Target, the chloroplast small ribosomal subunit protein bS20c from Rhodymeniophycidae: MSQISSTTKKKRITLRNRHRNKRYKLSIKVAIKRYLSSVQSSQNNEKISTICQKNLSLVYKRIDKAVKRKVMHQNTASRKKAKLAKIINYTSIN

Starting binder, a 113-residue nanobody: QVQLVESGGGLVQPGRSLRLSCAASGYIDPRYTMAWYRQAPGKQRELVASIYFDVYEDYADSVKGRFTISRDNGKNTVYLQMNSLKPEDTAVYYCNVRNGKYWGQGTQVTVSS

Co-folded model of the target and the binder:
């Protein structure tokens, strides 16, 4: 085997990275949707629940994994976490 | 006890913009989620955009990058800025507060040549 085209190698790496990034992004999207759904349920009952806090913690974990794997930039992650955390802080009124 | 009134709909050409407004007649707790839904003829009503308080926005994939939801707490009003409109955006648009508890009557948006 004398050589593999650099274009062919780049195509394989690009496809692998795209699939990996897609899995991380989907994992975050699912966690966010679950969190927001729990917030909306709490608003309908005018109660915040521990389920909202648990779901937010899961969102943080998945965002942190994406940052560690360089799927998401730290600045984007910090902005997203801060926005999502404000939602639960507002709903935790005594 | 909250009444919602949508405005800003109309007939526009593809590629143009519209801004929908939804004004509430009563107090709306700023903690309540506000949203826009739409329903095209023969289709189910679908979520277009939600704003959680005034800090987090979520969009349907079909409108991301083109539509922006915003909220004016001082005016008890939520807005939907719709840019780069497509014929597929044709629908009655409904304002919603508190995950379906309060609905407006809807405003027609038609995008055609």
């Amino acid at each position: 085997m004398s050589q593999i085209s650099s274009t062919t190698k780049k195509k394989r790496i690009t496809l692998r990275n795209r699939h990996r990034n897609k899995r991380y992004k989907l994992s975050i999207k699912v966690a966010i949707k679950r969190y927001l759904s729990s917030v909306q349920s709490s608003q309908n009952n005018e109660k915040i629940s521990t389920i909202c806090q648990k779901n937010l913690s899961l969102v943080y974990k998945r965002i942190d994994k994406a940052v560690k794997r360089k799927v998401m930039h730290q600045n984007t992650a910090s902005r997203k976490k801060a926005k999502l955390a404000k939602i639960i802080n507002y709903t935790s009124i005594n | 006890q909250v009444q919602l009134v949508e405005s800003g709909g109309g007939l526009v050409q593809p590629g143009r913009s519209l801004r929908l407004s939804c004004a509430a007649s009563g107090y709306i707790d700023p903690r309540y989620t506000m949203a826009w839904y739409r329903q095209a003829p023969g289709k189910q009503r679908e979520l277009v955009a939600s704003i959680y308080f005034d800090v987090y926005e979520d969009y349907a994939d079909s409108v991301k990058g083109r539509f922006t939801i915003s909220r004016d707490n001082g005016k008890n009003t939520v807005y939907l800025q719709m840019n780069s409109l497509k014929p597929e955006d044709t629908a009655v648009y409904y304002c919603n507060v508190r995950n379906g508890k309060y609905w407006g009557q809807g405003t027609q948006v038609t995008v055609s040549s």

The site lay on the target's helices, where I32, L36, L84, I87 and Y90 offered nonpolar surface alongside charged K33 and polar Q40. The nanobody's CDR2 did most of the packing, while CDR1 and CDR3 hydrogen-bonded to target Q43. Numbering runs sequentially along each chain and follows no antibody scheme. Every structure, gain, loss and neutral result here was computed, not measured.

## Variant 1: Y52V, D58F

In CDR2, Y52 lay against target L36, Q40 and I87 and hydrogen-bonded to Q40, while D58 formed a salt bridge with target K33. Together, Y52V and D58F were expected to lower affinity relative to the starting design, which stayed the baseline. No reliable pose emerged. Losing either the ring or the charge pair could have been responsible.

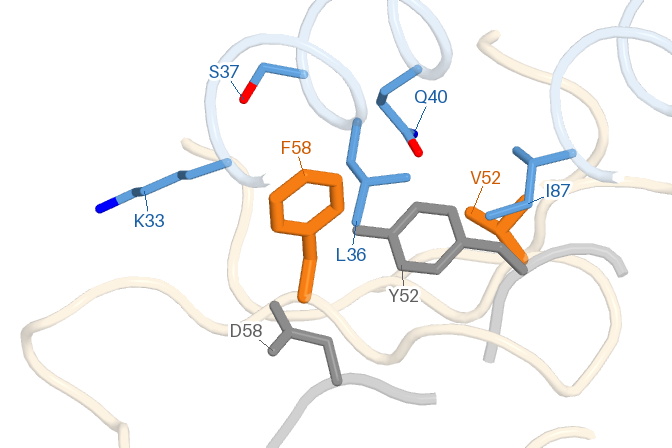
Y52V and D58F near target K33, L36, Q40 and I87, with old side chains gray, new ones orange and target residues blue. Dashes in these pictures mark polar contacts in a single prediction; a bond that most other predictions lack is treated as absent in the text.

## Variant 2: Y32K, F53L

Y32K replaced a CDR1 ring that grazed target Q43, and F53L a CDR2 ring resting on target Y90. The pair amounted to a predicted downgrade to binding. The binder could not be placed with confidence. Leucine may have covered Y90 less well, but the edits were not separated.

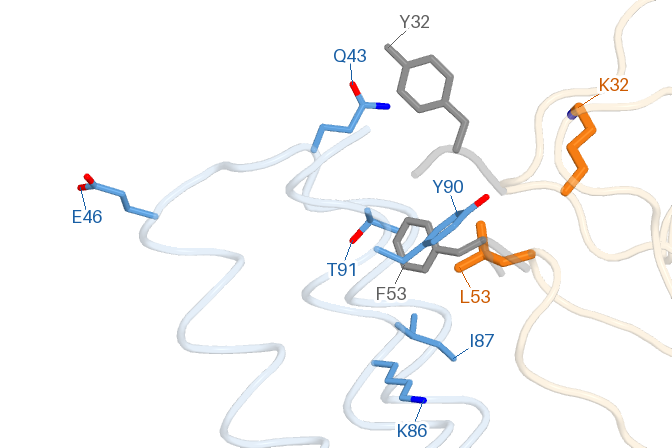
Y32K and F53L with target Q43, I87 and Y90.

## Variant 3: D58E

D58E lengthened the acidic side chain paired with target K33 by one methylene. Binding-wise, the variant was predicted to be improved, and it became the baseline.

The salt bridge survived while the pose shifted. Binder T33 and the R31 backbone moved their hydrogen bonds from target Q43 to Q40, binder Y52 lost its bond to Q40, and binder F53 gained contact with target V39. The longer reach plausibly let the binder resettle without giving up the charge pair.

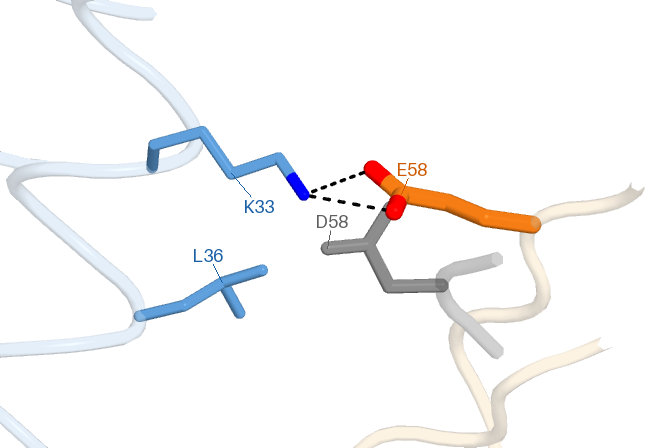
D58E beside target K33 and L36.

## Variant 4: Y52N, D54Y

Y52N removed a ring lying on target L36, and D54Y replaced a CDR2 aspartate hydrogen-bonded to target Y90. The prediction flagged a possible large affinity loss. No pose was trustworthy. Lost nonpolar contact with L36 was one candidate cause, though the bulkier residue at 54 could have contributed.

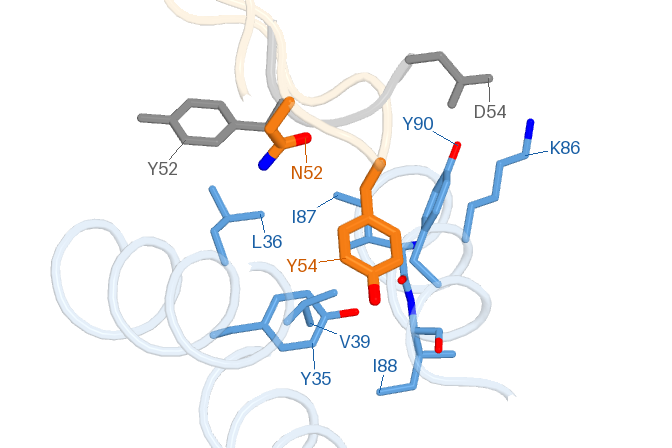
Y52N and D54Y, laid onto the earlier design's pose, with target L36, V39, I87 and Y90.

## Variant 5: Y32R

Y32R put a positive charge where tyrosine only brushed target Q40. The variant's modelled engagement with the target likely faded. It had no dependable pose, and so faint an original contact did not explain the loss.

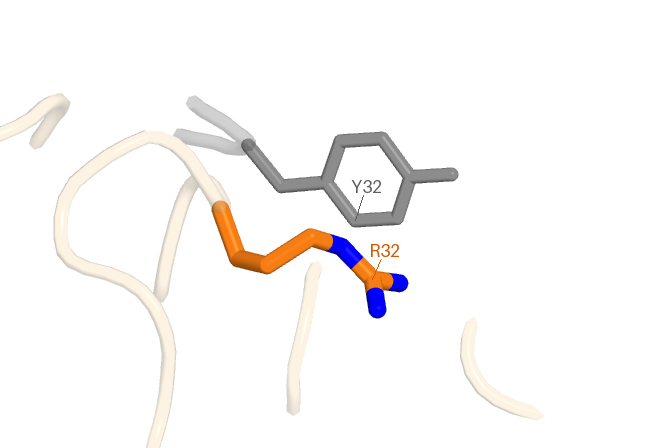
Y32R, with no target residue close enough to be drawn.

## Variant 6: Y32W, N99I

Y32W in CDR1 and N99I in CDR3 changed two residues that skimmed target Q40. They left the nanobody a weaker predicted binder. W32 remained peripheral, while I99 packed against target Q40 and binder Y56 against target I87. However, Q40 lost its bond to the binder's R31 backbone and its contact with F53, which may have outweighed the new packing.

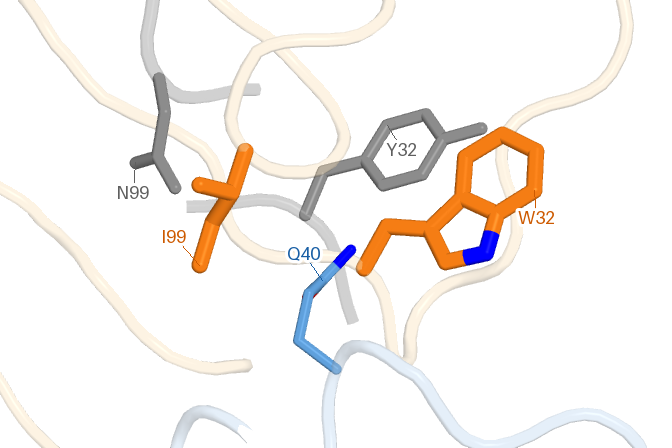
Y32W and N99I around target Q40.

## Variant 7: F53V, V55Y

F53V shrank the side chain covering target V39, Q40, I87 and Y90, while V55Y enlarged a CDR2 neighbor on target I87. These edits were expected to lower affinity. The pose was uncertain, but a ring at 55 apparently could not stand in for the one at 53.

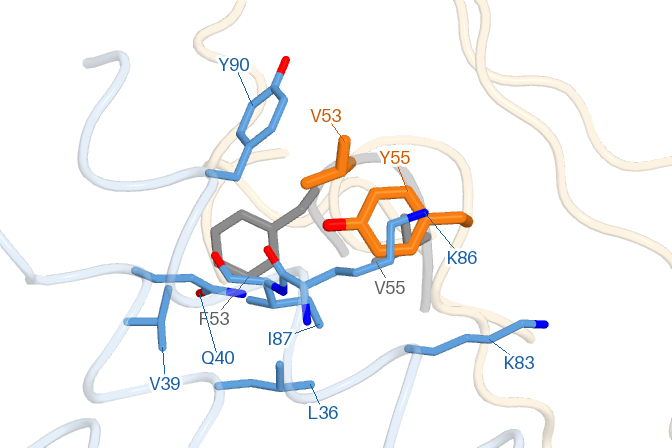
F53V and V55Y among target V39, Q40, I87 and Y90.

## Variant 8: P30L

P30L replaced a CDR1 proline that leaned on target Y90. It was best read as a neutral edit for predicted binding and was not kept. Leucine met the same ring, suggesting that either nonpolar side chain could serve there.

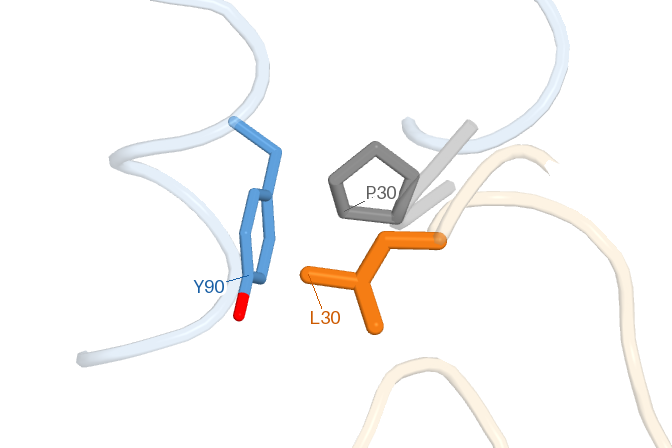
P30L next to target Y90.

## Variant 9: P30L, F53G

P30L, at the contact with target Y90, was paired with F53G, which deleted the ring spanning target V39, Q40, I87 and Y90. In computed binding, the variant was impaired. L30 held its contact, but G53 scarcely reached Y90. Target Q40 gained a hydrogen bond to binder N99 and lost the one to the R31 backbone. Since P30L alone was neutral, the missing ring was the likelier cause.

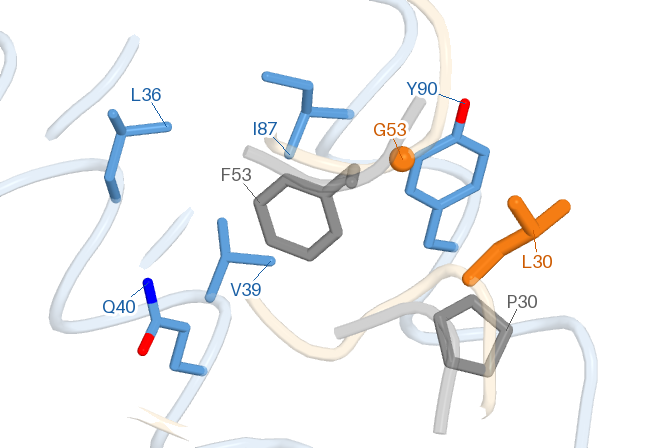
P30L and F53G with target L36, V39, Q40, I87 and Y90.

## Variant 10: F53G, E57D

F53G removed that ring again, now with E57D, which shortened a CDR2 residue in glancing contact with target K83. The pair drew a flag for a possible loss of predicted affinity. No convincing pose resulted. The phenylalanine had much more contact to lose and was the main suspect.

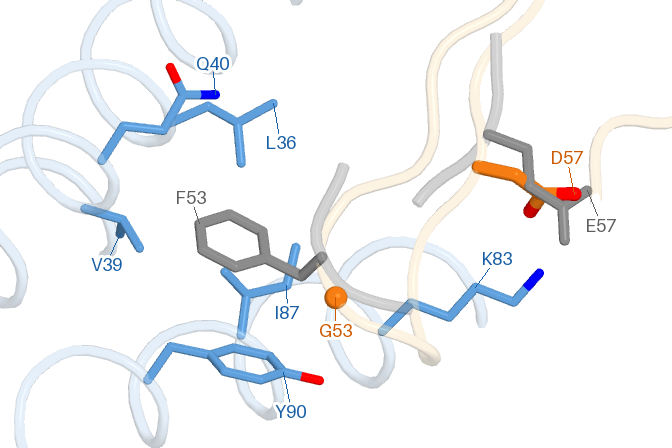
F53G and E57D with target V39, Q40, K83, I87 and Y90.

## Variant 11: D54F

D54F replaced the aspartate hydrogen-bonded to target Y90 with an aromatic ring. Modelled engagement likely remained steady, and the baseline kept D54. F54 packed against Y90, so nonpolar contact seemed to compensate for the lost bond.

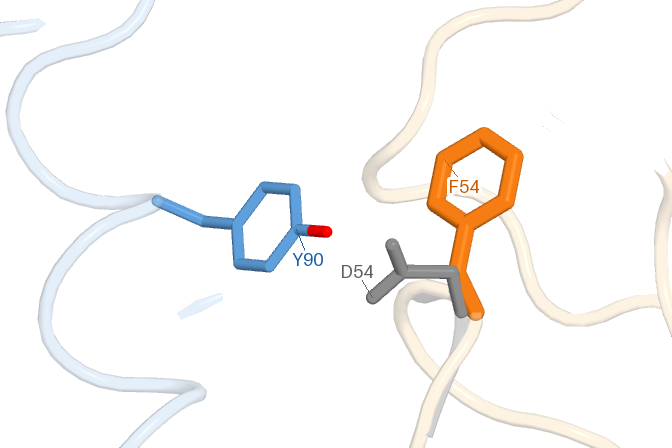
D54F beside target Y90.

## Variant 12: R31D

R31D reversed the charge of a CDR1 residue that bonded to target Q40 through its backbone and to the target's S42 backbone through its side chain. The edit left a much weaker binder in the prediction, with no reliable placement. Aspartate is shorter and cannot donate hydrogen bonds to backbone carbonyls, which probably made it a poor substitute.

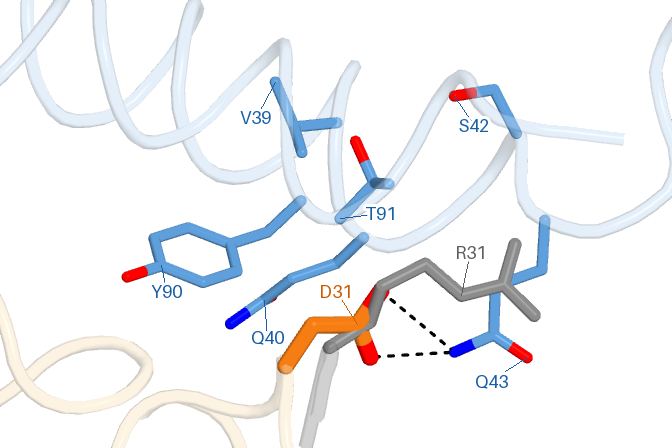
R31D near target V39, Q40, S42 and Y90.

## Variant 13: R31Q

R31Q put a neutral amide in place of the same arginine, bonded to target Q40 and S42. It was expected to lower affinity sharply. The pose was again unresolved. Glutamine can donate hydrogen bonds, so the position seemed to need positive charge, greater length or both.

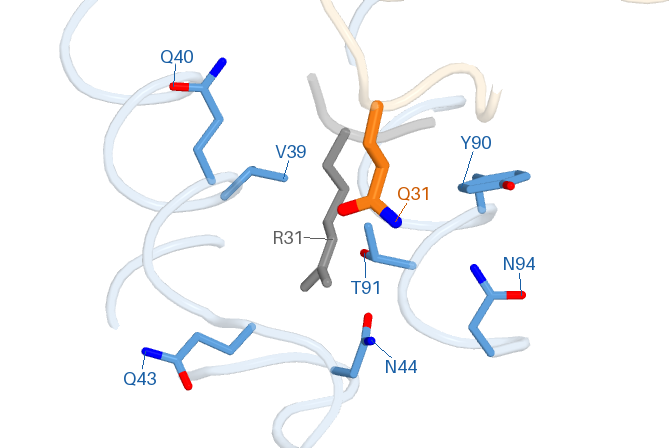
R31Q near target V39, Q40, Y90 and N94.

## Variant 14: D29S, R31K

D29S removed a CDR1 acid with no lasting target contact, and R31K kept the positive charge at the link to target Q40 and S42. The pair counted as a predicted upgrade to binding and joined D58E in the baseline.

K31 retained both bonds, added others to the target's S42 side chain and Y90 and I93 backbones, and lay against target Q40, I93 and N94. S29 just reached N94. Lysine's compact ammonium group plausibly suited this cluster of oxygens, although neither edit was tested alone.

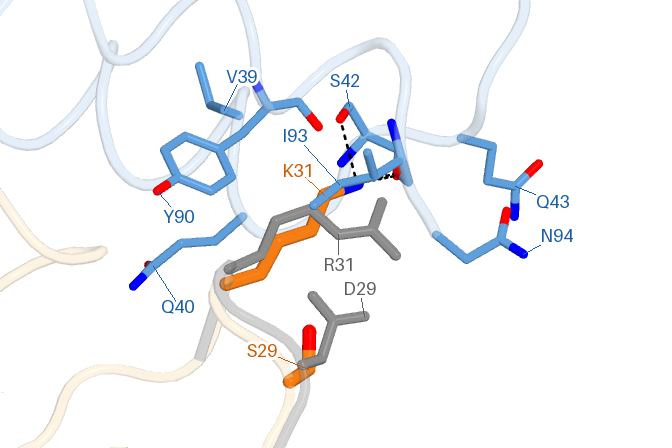
D29S and R31K with target Q40, S42, Y90, I93 and N94.

## Variant 15: Y32R, Y52F

Y32R altered the light contact with target Q40, while Y52F took the hydroxyl off a ring lying against target K33 and L36. Binding-wise, the variant was predicted to be severely impaired. It gave no credible pose. Y32R had hurt on an earlier baseline, so the loss could not be assigned to the hydroxyl.

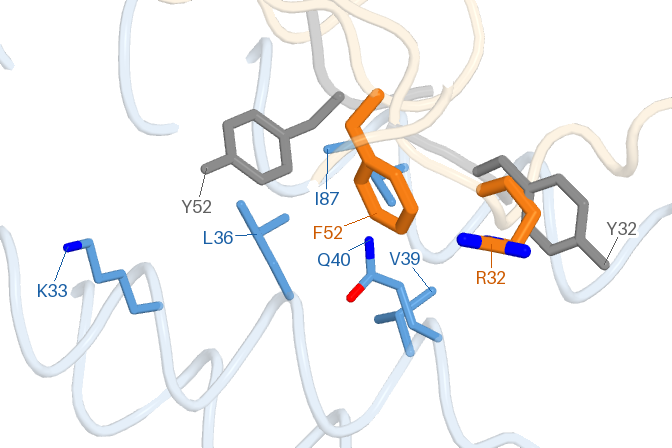
Y32R and Y52F with target K33, L36 and Q40.

## Variant 16: F53G

F53G, this time alone, removed a ring nestled against target L36, V39, Q40, I87 and Y90. The computed flag was a possible large drop in affinity.

G53 hardly met Y90, and the pose shifted. Binder K31 gained packing on target Y90 but lost its hold on Q40 and the S42 backbone, while binder Y52 settled against target Q40 and I87. The ring appeared both to cover the nonpolar patch and to keep CDR1 aligned with its partners.

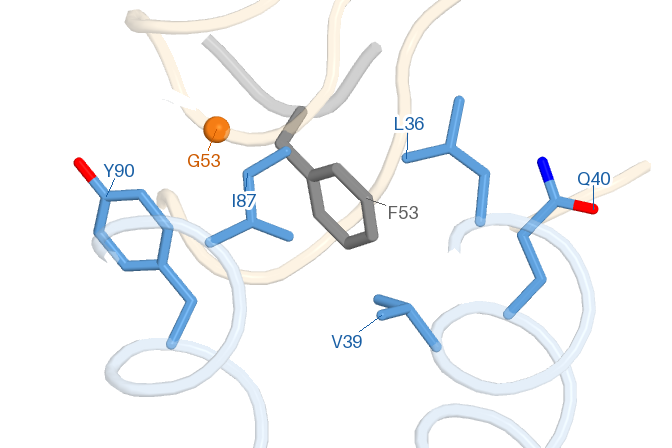
F53G facing target L36, V39, Q40, I87 and Y90.

## Variant 17: E58L

E58L replaced the glutamate paired with target K33 by a nonpolar side chain. Modelled engagement likely fell steeply, and no pose could be trusted. Leucine cannot form a salt bridge, which suggested that this charge pair anchored CDR2.

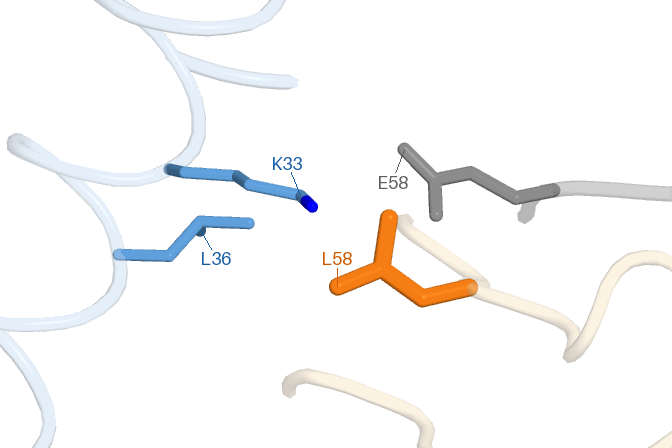
E58L beside target K33 and L36.

## Variant 18: K31N, Y32Q

K31N replaced the lysine bonded to target Q40, S42, Y90 and I93, and Y32Q the tyrosine grazing target Q40. They left a far weaker predicted binder with no clear pose. Asparagine probably lacked the reach and charge for that network, though Y32Q may have added to the loss.

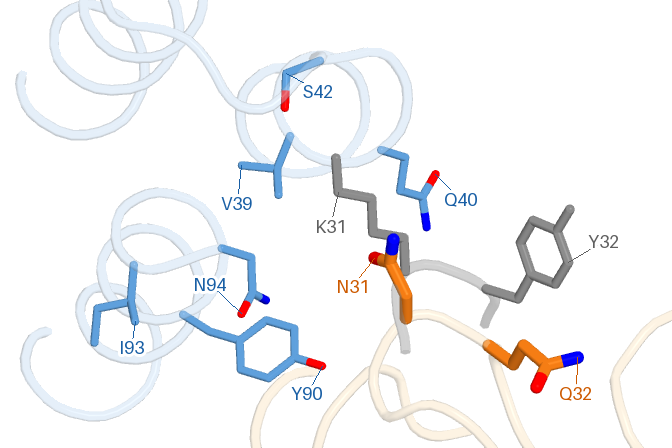
K31N and Y32Q with target Q40, S42, Y90, I93 and N94.

## Variant 19: P30L, Y32R

P30L replaced a proline now resting on target Y90 and I93, and Y32R again changed the marginal contact with target Q40. Together they were expected to raise affinity, and both were carried forward.

L30 packed against target I93, and R32 stayed marginal. Binder S29 gained a hydrogen bond to the target's N94 backbone, while K31 stopped packing against N94. On an earlier baseline, P30L had been neutral and Y32R harmful. The loop containing S29 and K31 may have accommodated them differently, but the contacts did not fully explain the gain.

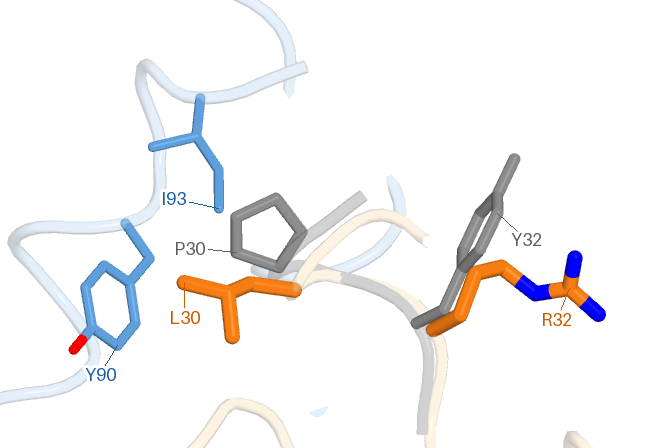
P30L and Y32R with target Y90 and I93.

## Final design and target preferences

The best design was variant 19, carrying D29S, P30L, R31K, Y32R and D58E: QVQLVESGGGLVQPGRSLRLSCAASGYISLKRTMAWYRQAPGKQRELVASIYFDVYEEYADSVKGRFTISRDNGKNTVYLQMNSLKPEDTAVYYCNVRNGKYWGQGTQVTVSS

It was predicted to bind far better than the start, with moderate confidence in the modelled interface.

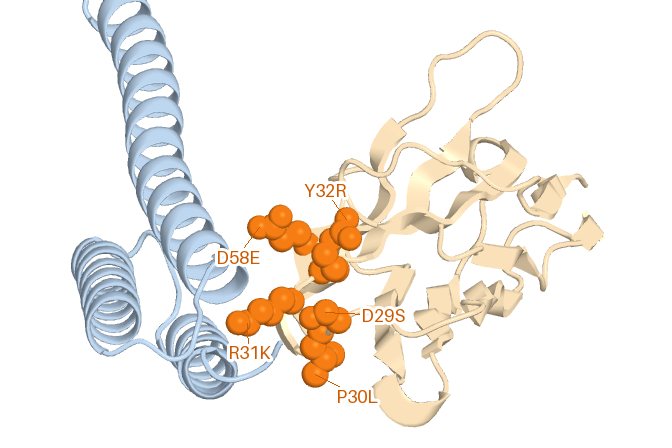
The whole final complex, with the target pale blue, the binder pale orange and side chains that differ from the start as orange spheres.

The predictions favored three anchors on the binder. Position 31 needed a long, positive hydrogen-bond donor, with lysine reaching target S42 and I93 in the best design. Position 53 did best with phenylalanine over target V39, Q40, I87 and Y90. Position 58 needed an acid facing target K33, preferably glutamate.

Around these, binder Y52 and Y56 covered target L36, V55 met target I87, and T33 bonded to target Q40. Every variant that changed Y52 lost ground, though always with a second edit. Binder position 54 accepted aspartate or phenylalanine, and position 30 proline or leucine. Arginine at 32 was favored only alongside S29, L30 and K31.

The predictions argued against shrinking the binder's side chain at 53, placing a shorter neutral or acidic residue at 31, or making 58 nonpolar.